Mutating a minibinder against a DNA polymerase beta domain protein

The target is a region of a DNA polymerase beta domain protein from Ktedonobacterales.

Target sequence: MHERGMNVPRGNARTDVSHIAHKVIAEYRRIGGFAFGYGQGSVFVGFSQDSDLDINLVWERACPPQRSERPVVLLCDSGHEPVQFDEASLALDKLWVDGRQVDVVHHSRKTFDNWLEHIHRGDGWQESVWPLPLFAVSGFFYGVLLDDAHGDGALAHAALALFPDALIHKTHEALARNFPF

Starting binder sequence: GEEEREKAIAEAARDLKRKFAIILAKAEGDLTEEAIERYVEAFENKDEEVAKKAYSLPRVAENPELRKLVRMVSTEEGDAALPFYAEALLQPV

Modelled complex:
């Protein structure tokens, strides 16, 4: 059993990064139906100072908030234009907040839970789900919980820290099958 | 400790890139240590032409699992996934 503890920022998140992330989440959660948010990538875990911030928000709603509900004009620095991408499987806002580029990706709880289900079955390569569960769950697992008032994010993380047997076996089998050398 | 575990995960992730580099070098008729290392570095640098070569291999094009592994070793999003995949490989069966 692999045991990786709860994700916390290495040496704590920088004050300006933490401030920007909480400012962003505070405005979005006013919409209603917010479950939890997490940061992913090198900035949140302390490896990079100058990269864009990648923030993921999970919603208890059947779908992520509609483009018109999202407070991108309110949040975005003057002199910059927010960009929104709303496709069948992608709800993304690209913003400038207090001089930093911020990408905010939105997921329904059903989508997030479906990624976890695939990982627990060892099907992290399921191509019919985008992003691939392995990619999405890895970003969550090594990321930083930024707002998790109900504890649902922490519970999901704790369940993953036990590394499912199905995932372990299927990963070893895939390696042996494809690289017998 | 924590540093040694992180090193083991990183080594396992790089080993996966190396395994794919071997497939590429063999397919190109240049199975040498120099070619393998060149391909590993290309994956680490997100070289799109090397990724295209990998996707174009018949064994990869015909195998969804290998196609996903190419994505994992050759893209920024794959860099996020490789540590998790490598960590699973380090678990005892």
């Amino acid at each position: 059993m692999h045991e990786r503890g709860m994700n916390v920022p290495r040496g704590n998140a920088r004050t300006d990064v933490s401030h920007i992330a909480h400012k962003v989440i505070a405005e979005y959660r006013r919409i209603g139906g917010f479950a939890f948010g997490y940061g992913q990538g090198s900035v949140f875990v302390g490896f990079s100072q100058d990269s864009d911030l990648d923030i993921n928000l999970v919603w208890e709603r059947a779908c992520p908030p509609q483009r018109s509900e999202r407070p991108v004009v309110l949040l975005c620095d003057s002199g910059h234009e927010p960009v929104q991408f709303d496709e069948a499987s992608l709800a993304l806002d690209k913003l400038w907040v207090d001089g930093r580029q911020v990408d905010v990706v939105h997921h329904s709880r059903k989508t997030f839970d479906n990624w976890l289900e695939h990982i627990h079955r060892g099907d992290g390569w399921q191509e019919s789900v985008w992003p691939l569960p392995l990619f999405a769950v890895s970003g969550f697992f090594y990321g930083v919980l930024l707002d998790d008032a109900h504890g649902d994010g922490a519970l999901a993380h704790a369940a993953l820290a036990l590394f499912p047997d199905a995932l372990i076996h299927k990963t070893h089998e895939a390696l042996a099958r494809n690289f017998p050398f | 400790g924590e540093e040694e575990r992180e090193k083991a995960i990183a080594e396992a992730a790089r080993d996966l890139k190396r395994k794919f580099a071997i497939i590429l070098a063999k397919a190109e008729g240049d199975l040498t240590e120099e070619a393998i290392e060149r391909y590993v570095e290309a994956f680490e640098n997100k070289d799109e032409e090397v990724a295209k070569k990998a996707y174009s291999l018949p064994r990869v094009a015909e195998n969804p699992e290998l196609r996903k592994l190419v994505r994992m070793v050759s893209t920024e999003e794959g860099d996020a996934a490789l540590p998790f995949y490598a960590e699973a490989l380090l678990q005892p069966v």

All structures and binding effects here are model predictions, so experiments might show something different.

1. The predicted binding outcome for L89R, compared with the starting binder, is a wash. In binder helix 6, L89 lies against target T171, H172 and L175. Arginine retains the L175 contact and a backbone hydrogen bond to H172 but gives up the other packing, so its long aliphatic stem may be an adequate substitute. The starting binder remains the working design, the best so far and the basis for the next mutant.

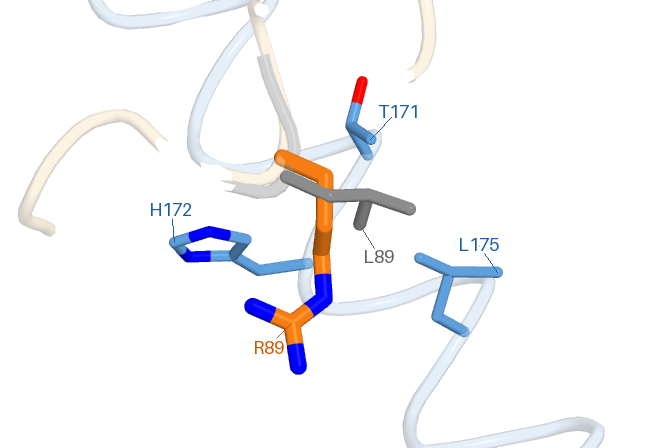
L89R, with the old side chain in gray, the new one in orange, and target T171, H172 and L175 in blue. Only one of the repeated predictions is pictured each time, with dashes for its possible hydrogen bonds; a bond that most other predictions lack is treated as absent in the text.

2. With K68T+Y85F, the binder is predicted to hold the target more firmly. In helix 5, T68 preserves lysine's packing on target W125 and the hydrogen bond to its backbone, while losing target L132 and the E127 salt bridge. In helix 6, F85 touches target W125 and T171 as tyrosine did, and nearby binder M72 moves from target W125 to L134. Shedding a hydroxyl may suit this largely nonpolar patch, but neither mutation can be credited alone. Both enter the working design.

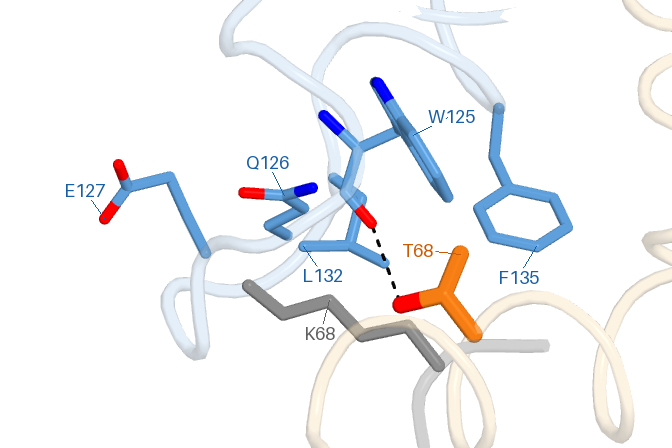
K68T beside target W125, E127 and L132.

3. For R59F+F84E, the computed verdict is strongly detrimental. In the working design, R59 of helix 4 hydrogen-bonds to the backbone of target N178, and F84 of helix 6 nests among target L134, S138, F141, Y142, F163 and L167. The mutant cannot be placed reliably on the target. A carboxylate in that hydrophobic pocket is a likely cause, although R59F may contribute. Neither mutation is kept.

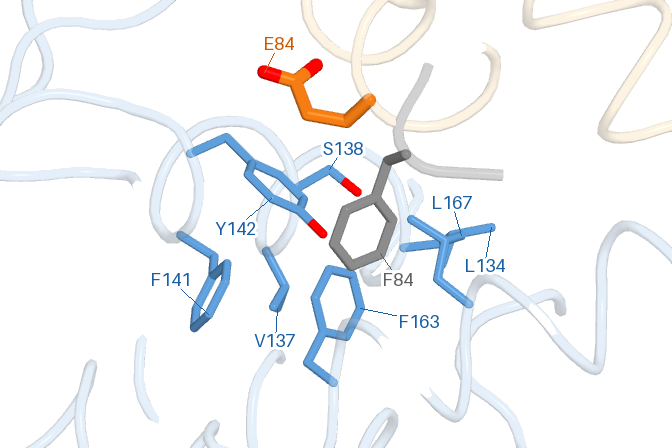
F84E among target L134, F141, Y142, F163 and L167.

4. The predicted change in binding for I23P+E65I is a large decrease. Binder I23 rests on target F179, which proline only grazes, and proline may also distort helix 1. In helix 5, I65 keeps contact with target W125 and A174 and adds K170, but loses glutamate's salt bridge to R177 and hydrogen bond to N178. The binder shifts, and its N63 also lets go of target N178. Either mutation could be responsible, and both are dropped.

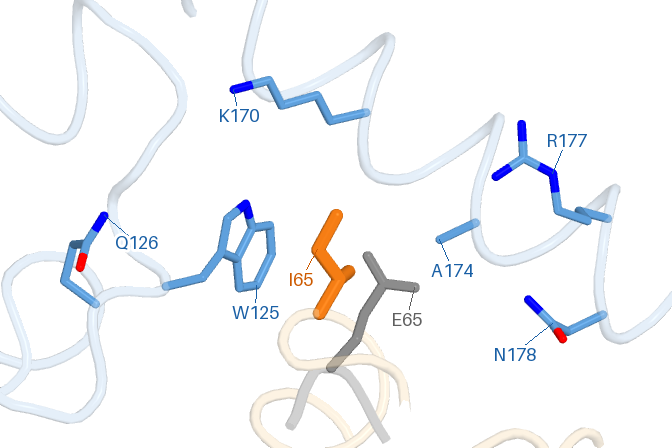
E65I near target W125, K170, A174, R177 and N178.

5. F85D leaves the binder's predicted hold on the target far looser than that of the working design. Binder F85 sits against target W125 and T171, whereas the aspartate mutant has no dependable bound arrangement. Since tyrosine and phenylalanine both fit here, the site probably favors a large ring and tolerates a small, charged group poorly. F85 stays.

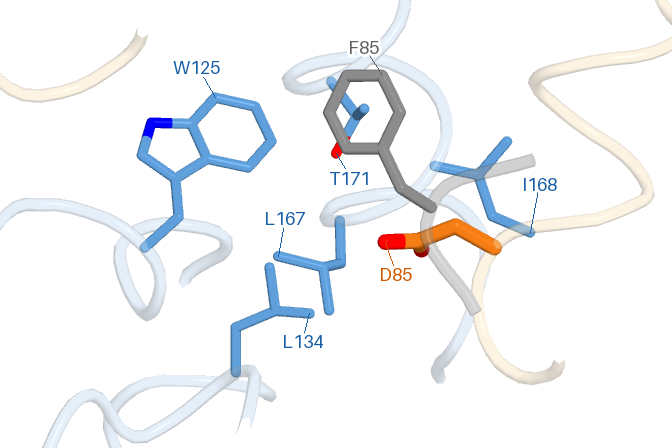
F85D with target W125, L134, L167 and T171.

6. Against the working design, the predicted outcome for L66Q+E87V is a loss. In helix 5, Q66 adds hydrogen bonds to target N178, which leucine simply touches. In helix 6, V87 keeps contact with target F163 but loses glutamate's hydrogen bond to Y142, and the backbone bonds from binder P83 and F84 to that tyrosine also disappear. The losses around Y142 may outweigh the new bonds, though the mutations are not separated. The pair is discarded.

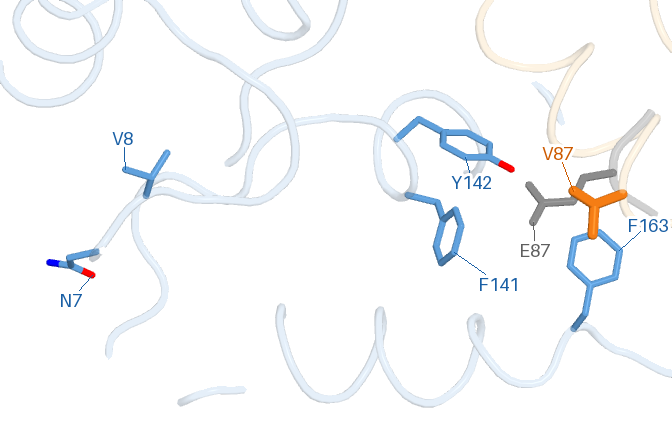
E87V next to target F141, Y142 and F163.

7. With I23M, the binder is expected to hold the target about as firmly as before. Methionine in helix 1 meets target F179 just as isoleucine does, which suggests that either nonpolar side chain can cover this ring. The working design keeps I23.

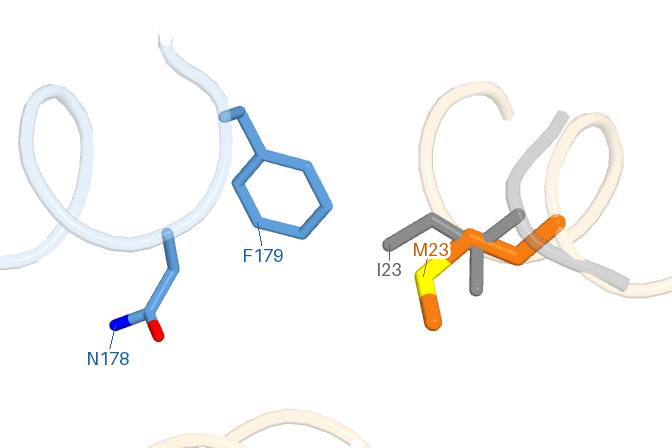
I23M beside target N178 and F179.

8. The modelled verdict on L16F is detrimental. In the working design, L16 of helix 1 only brushes target L175, while phenylalanine packs against both L175 and F179. Binder A80 and Q91 also gain backbone hydrogen bonds to the target. These added contacts do not explain the loss, and L16 is retained.

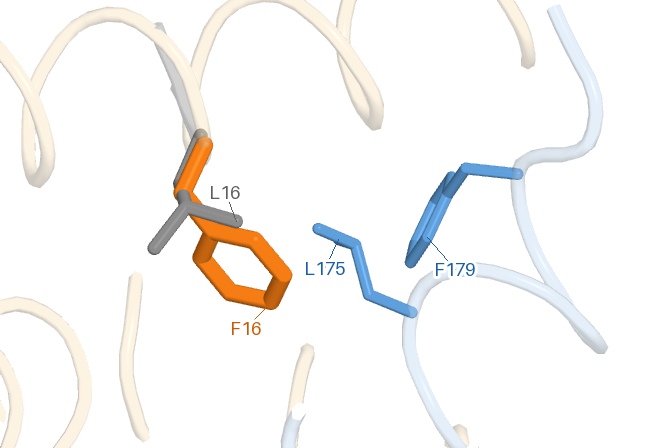
L16F with target L175 and F179.

9. For E65Y, the computed change in binding is a decrease. Tyrosine lies against target W125, A174 and N178, but lacks glutamate's salt bridge to R177 and hydrogen bond to N178. Isoleucine loses the same interactions in mutant 4, so packing apparently cannot replace the polar pairing at this position. E65 stays.

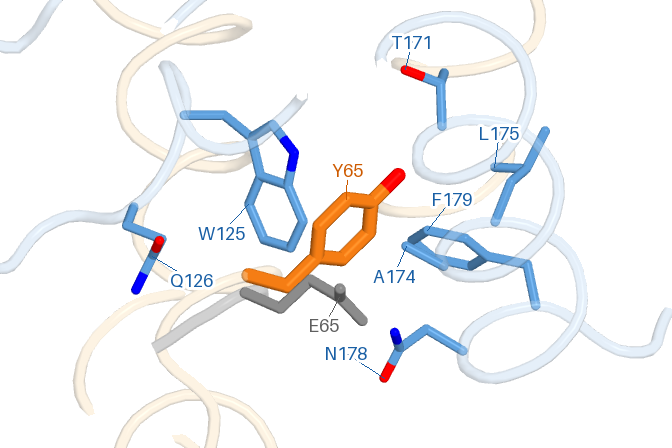
E65Y near target W125, A174 and N178.

10. A80G leaves the predicted hold about as it was. Alanine in helix 6 rests on target S138, whereas glycine scarcely reaches S138 or Y142. Binder F85 meanwhile picks up target L134. The alanine methyl group seems to matter little, and the working design is unchanged.

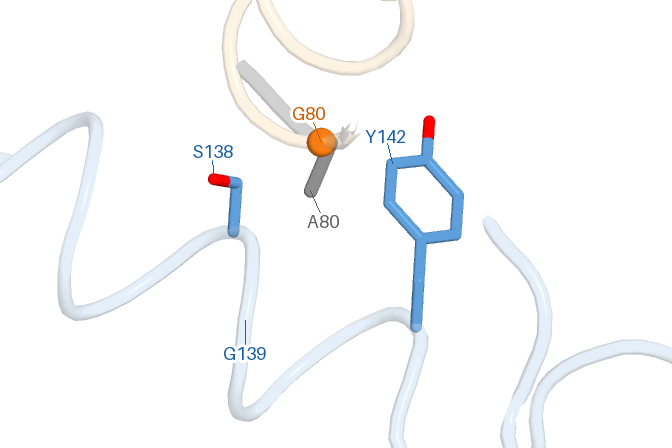
A80G beside target S138, G139 and Y142.

11. The expected binding outcome for A80S+P92L, relative to the working design, is a wash. Serine maintains alanine's contact with target S138, and leucine in the binder's terminal loop skims target I168 as lightly as proline does. Position 80 appears to accept various small residues. Neither mutation is adopted.

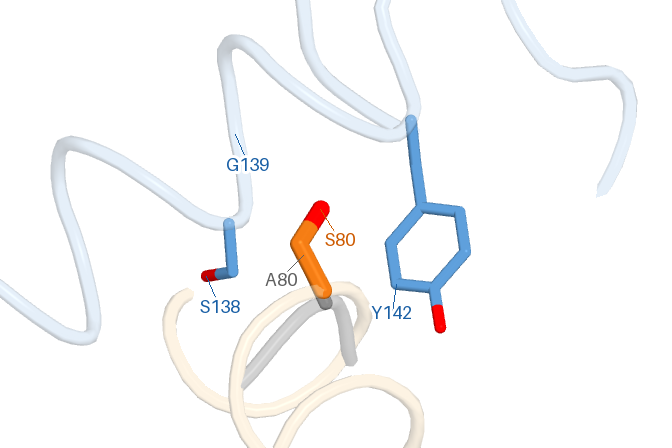
A80S with target S138, G139 and Y142.

12. With A81F+Q91K, the binder is modelled as holding the target less firmly. In helix 6, F81 touches target F135 and S138 but loses alanine's backbone hydrogen bond to S138, and binder A80 loses its contact there too. In the terminal loop, K91 keeps glutamine's packing on target F163 and I168 and adds a backbone bond to H172. Crowding by the new ring is plausible, but the lysine cannot be ruled out. Both are set aside.

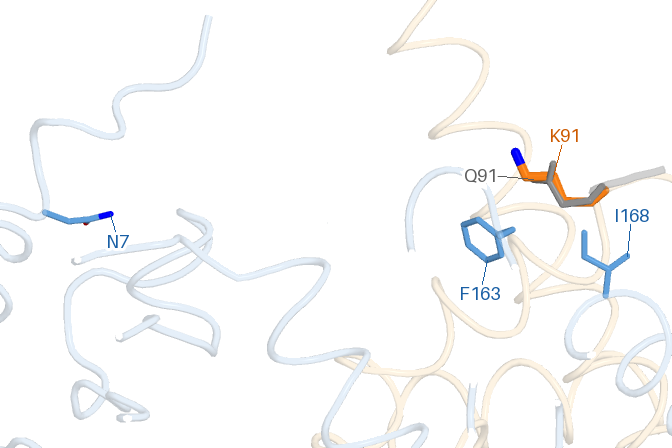
Q91K near target N7, F163 and I168.

13. The predicted verdict for L66H+L89Q is detrimental. Binder H66 adds a hydrogen bond to target N178. Binder Q89 still meets target T171 and L175 but no longer packs against H172, and binder F84 loses its backbone bond to target Y142. As in mutant 6, a polar residue at 66 accompanies a loss, hinting that leucine suits the site, although each case includes another mutation. Both leucines remain.

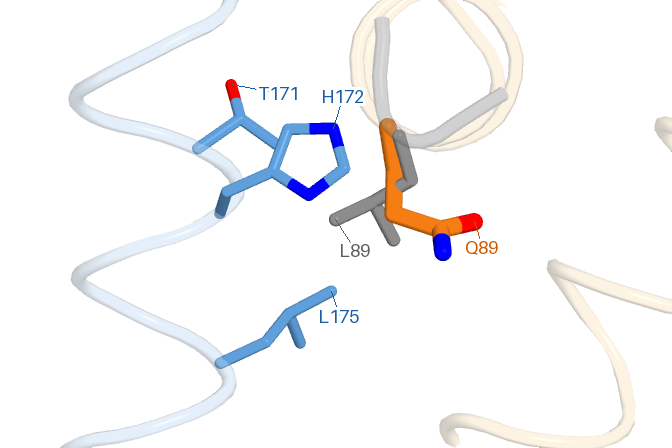
L89Q beside target T171, H172 and L175.

14. The modelled change in binding for E2A is essentially none. Neither glutamate nor alanine at the start of binder helix 1 makes a lasting contact with the target, which probably accounts for the result. E2 is kept.

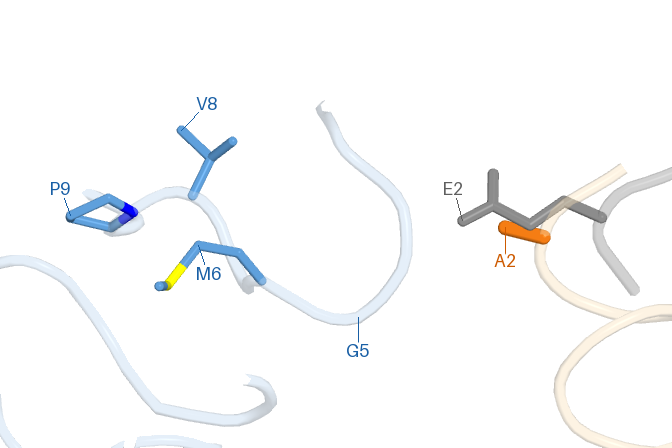
E2A with target G5, M6, V8 and P9.

15. R71K leaves the computed hold on the target much as it was. Arginine in helix 5 lies against target W130 and F135, while lysine reaches only F135. The W130 contact therefore seems dispensable, at least when a long, basic side chain remains. The working design retains R71.

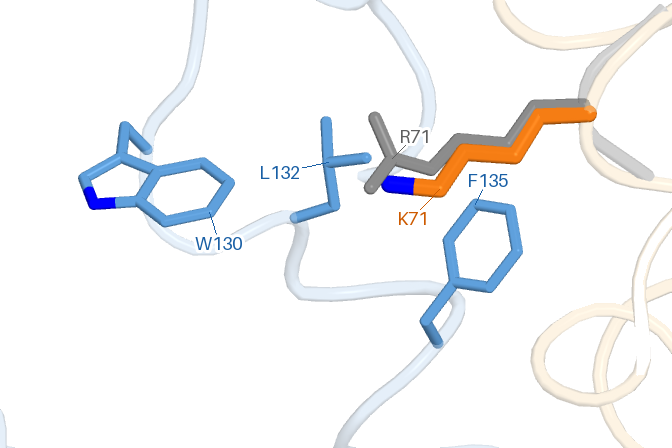
R71K next to target W130, L132 and F135.

16. For K7E, the predicted outcome against the working design is a wash. This helix 1 position has no persistent target contact with either side chain, so the target probably feels little of the charge reversal. The mutation is not carried forward.

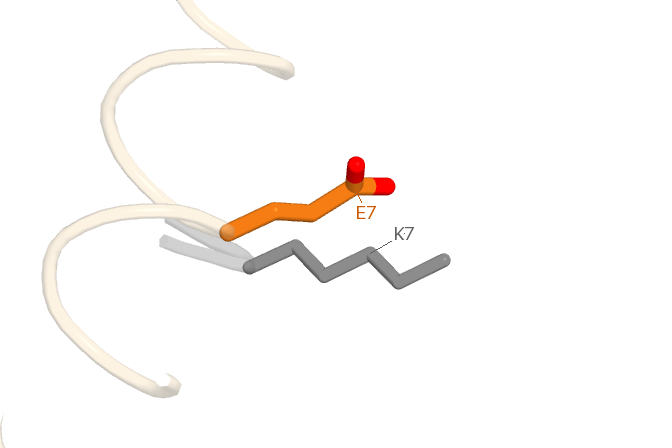
K7E, with no target residue near enough to be drawn.

17. With R5Q+A88K, the binder is predicted to hold the target far less firmly. In helix 6, A88 fits against target F163, L167 and T171, of which lysine retains only F163. In helix 1, Q5 gains a contact with target R4 that arginine lacks. A long, charged side chain probably cannot fit the snug, mostly nonpolar site at 88, though R5Q is not tested alone. Both are rejected.

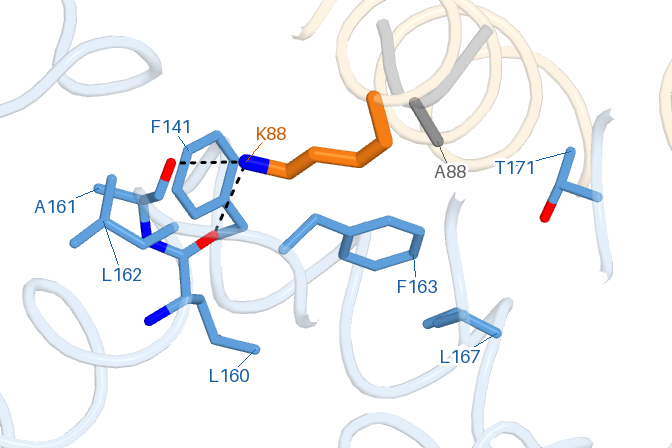
A88K among target F141, F163, L167 and T171.

18. The computed verdict on P83S is beneficial. Serine in helix 6 keeps proline's packing and backbone hydrogen bond with target Y142, while binder V93 loses contact with target H169. The contacts do not explain the gain. One possibility is that restoring a backbone amide hydrogen steadies the helix beside binder F84. P83S joins the working design.

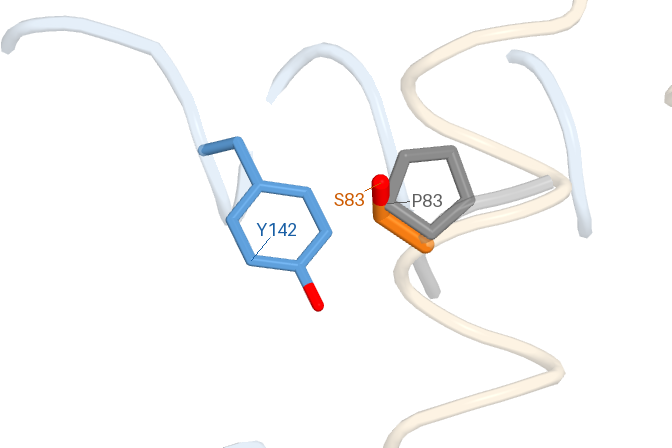
P83S beside target Y142.

The best design overall is K68T+Y85F+P83S, which is predicted to bind far better than the starting binder and has a confidently modelled interface.

Final binder sequence: GEEEREKAIAEAARDLKRKFAIILAKAEGDLTEEAIERYVEAFENKDEEVAKKAYSLPRVAENPELRTLVRMVSTEEGDAALSFFAEALLQPV

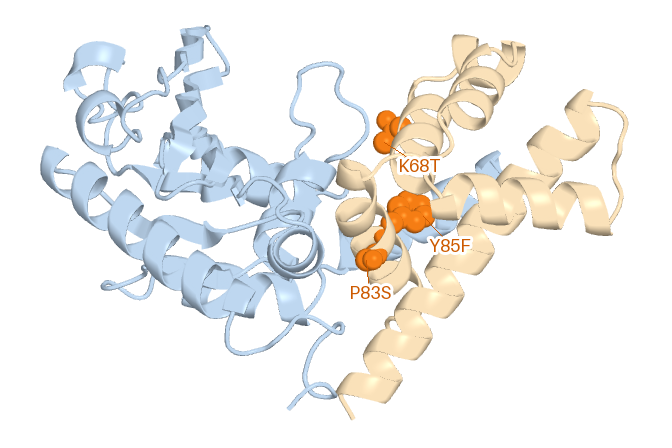
The whole final complex, with the target in pale blue, the binder in pale orange and the side chains that differ from the start as orange spheres.

Against this target, the predictions favor a hydrophobic face on binder helix 6. It carries an aromatic residue at 84 for the target pocket formed by L134, F141, Y142, F163 and L167, another ring at 85 against target W125 and T171, and a small nonpolar residue at 88. Serine is preferred to proline at binder position 83. Small residues at 80 and 81 appear to suit the approach to target S138, and binder E87 supplies a hydrogen bond to target Y142.

Beside this core, the predictions favor glutamate at binder position 65, paired with target R177 and N178. Binder R59 and N63 also hydrogen-bond to N178, and binder L66 packs against it. Binder T68 and L69 cover target W125, while nonpolar helix 1 residues such as I23 cover target F179 and F181. Binder positions 2, 7, 23, 71, 80 and 92 tolerate at least some change, and 89 accepts arginine, without predicted gain.

The single mutations that the predictions disfavor are aspartate at 85, tyrosine at 65 and phenylalanine at 16. On the less certain evidence of paired mutations, they also argue against charge at 84 or 88, bulk at 81, polar residues at 66, proline at 23, and losing the hydrogen bonds to target Y142.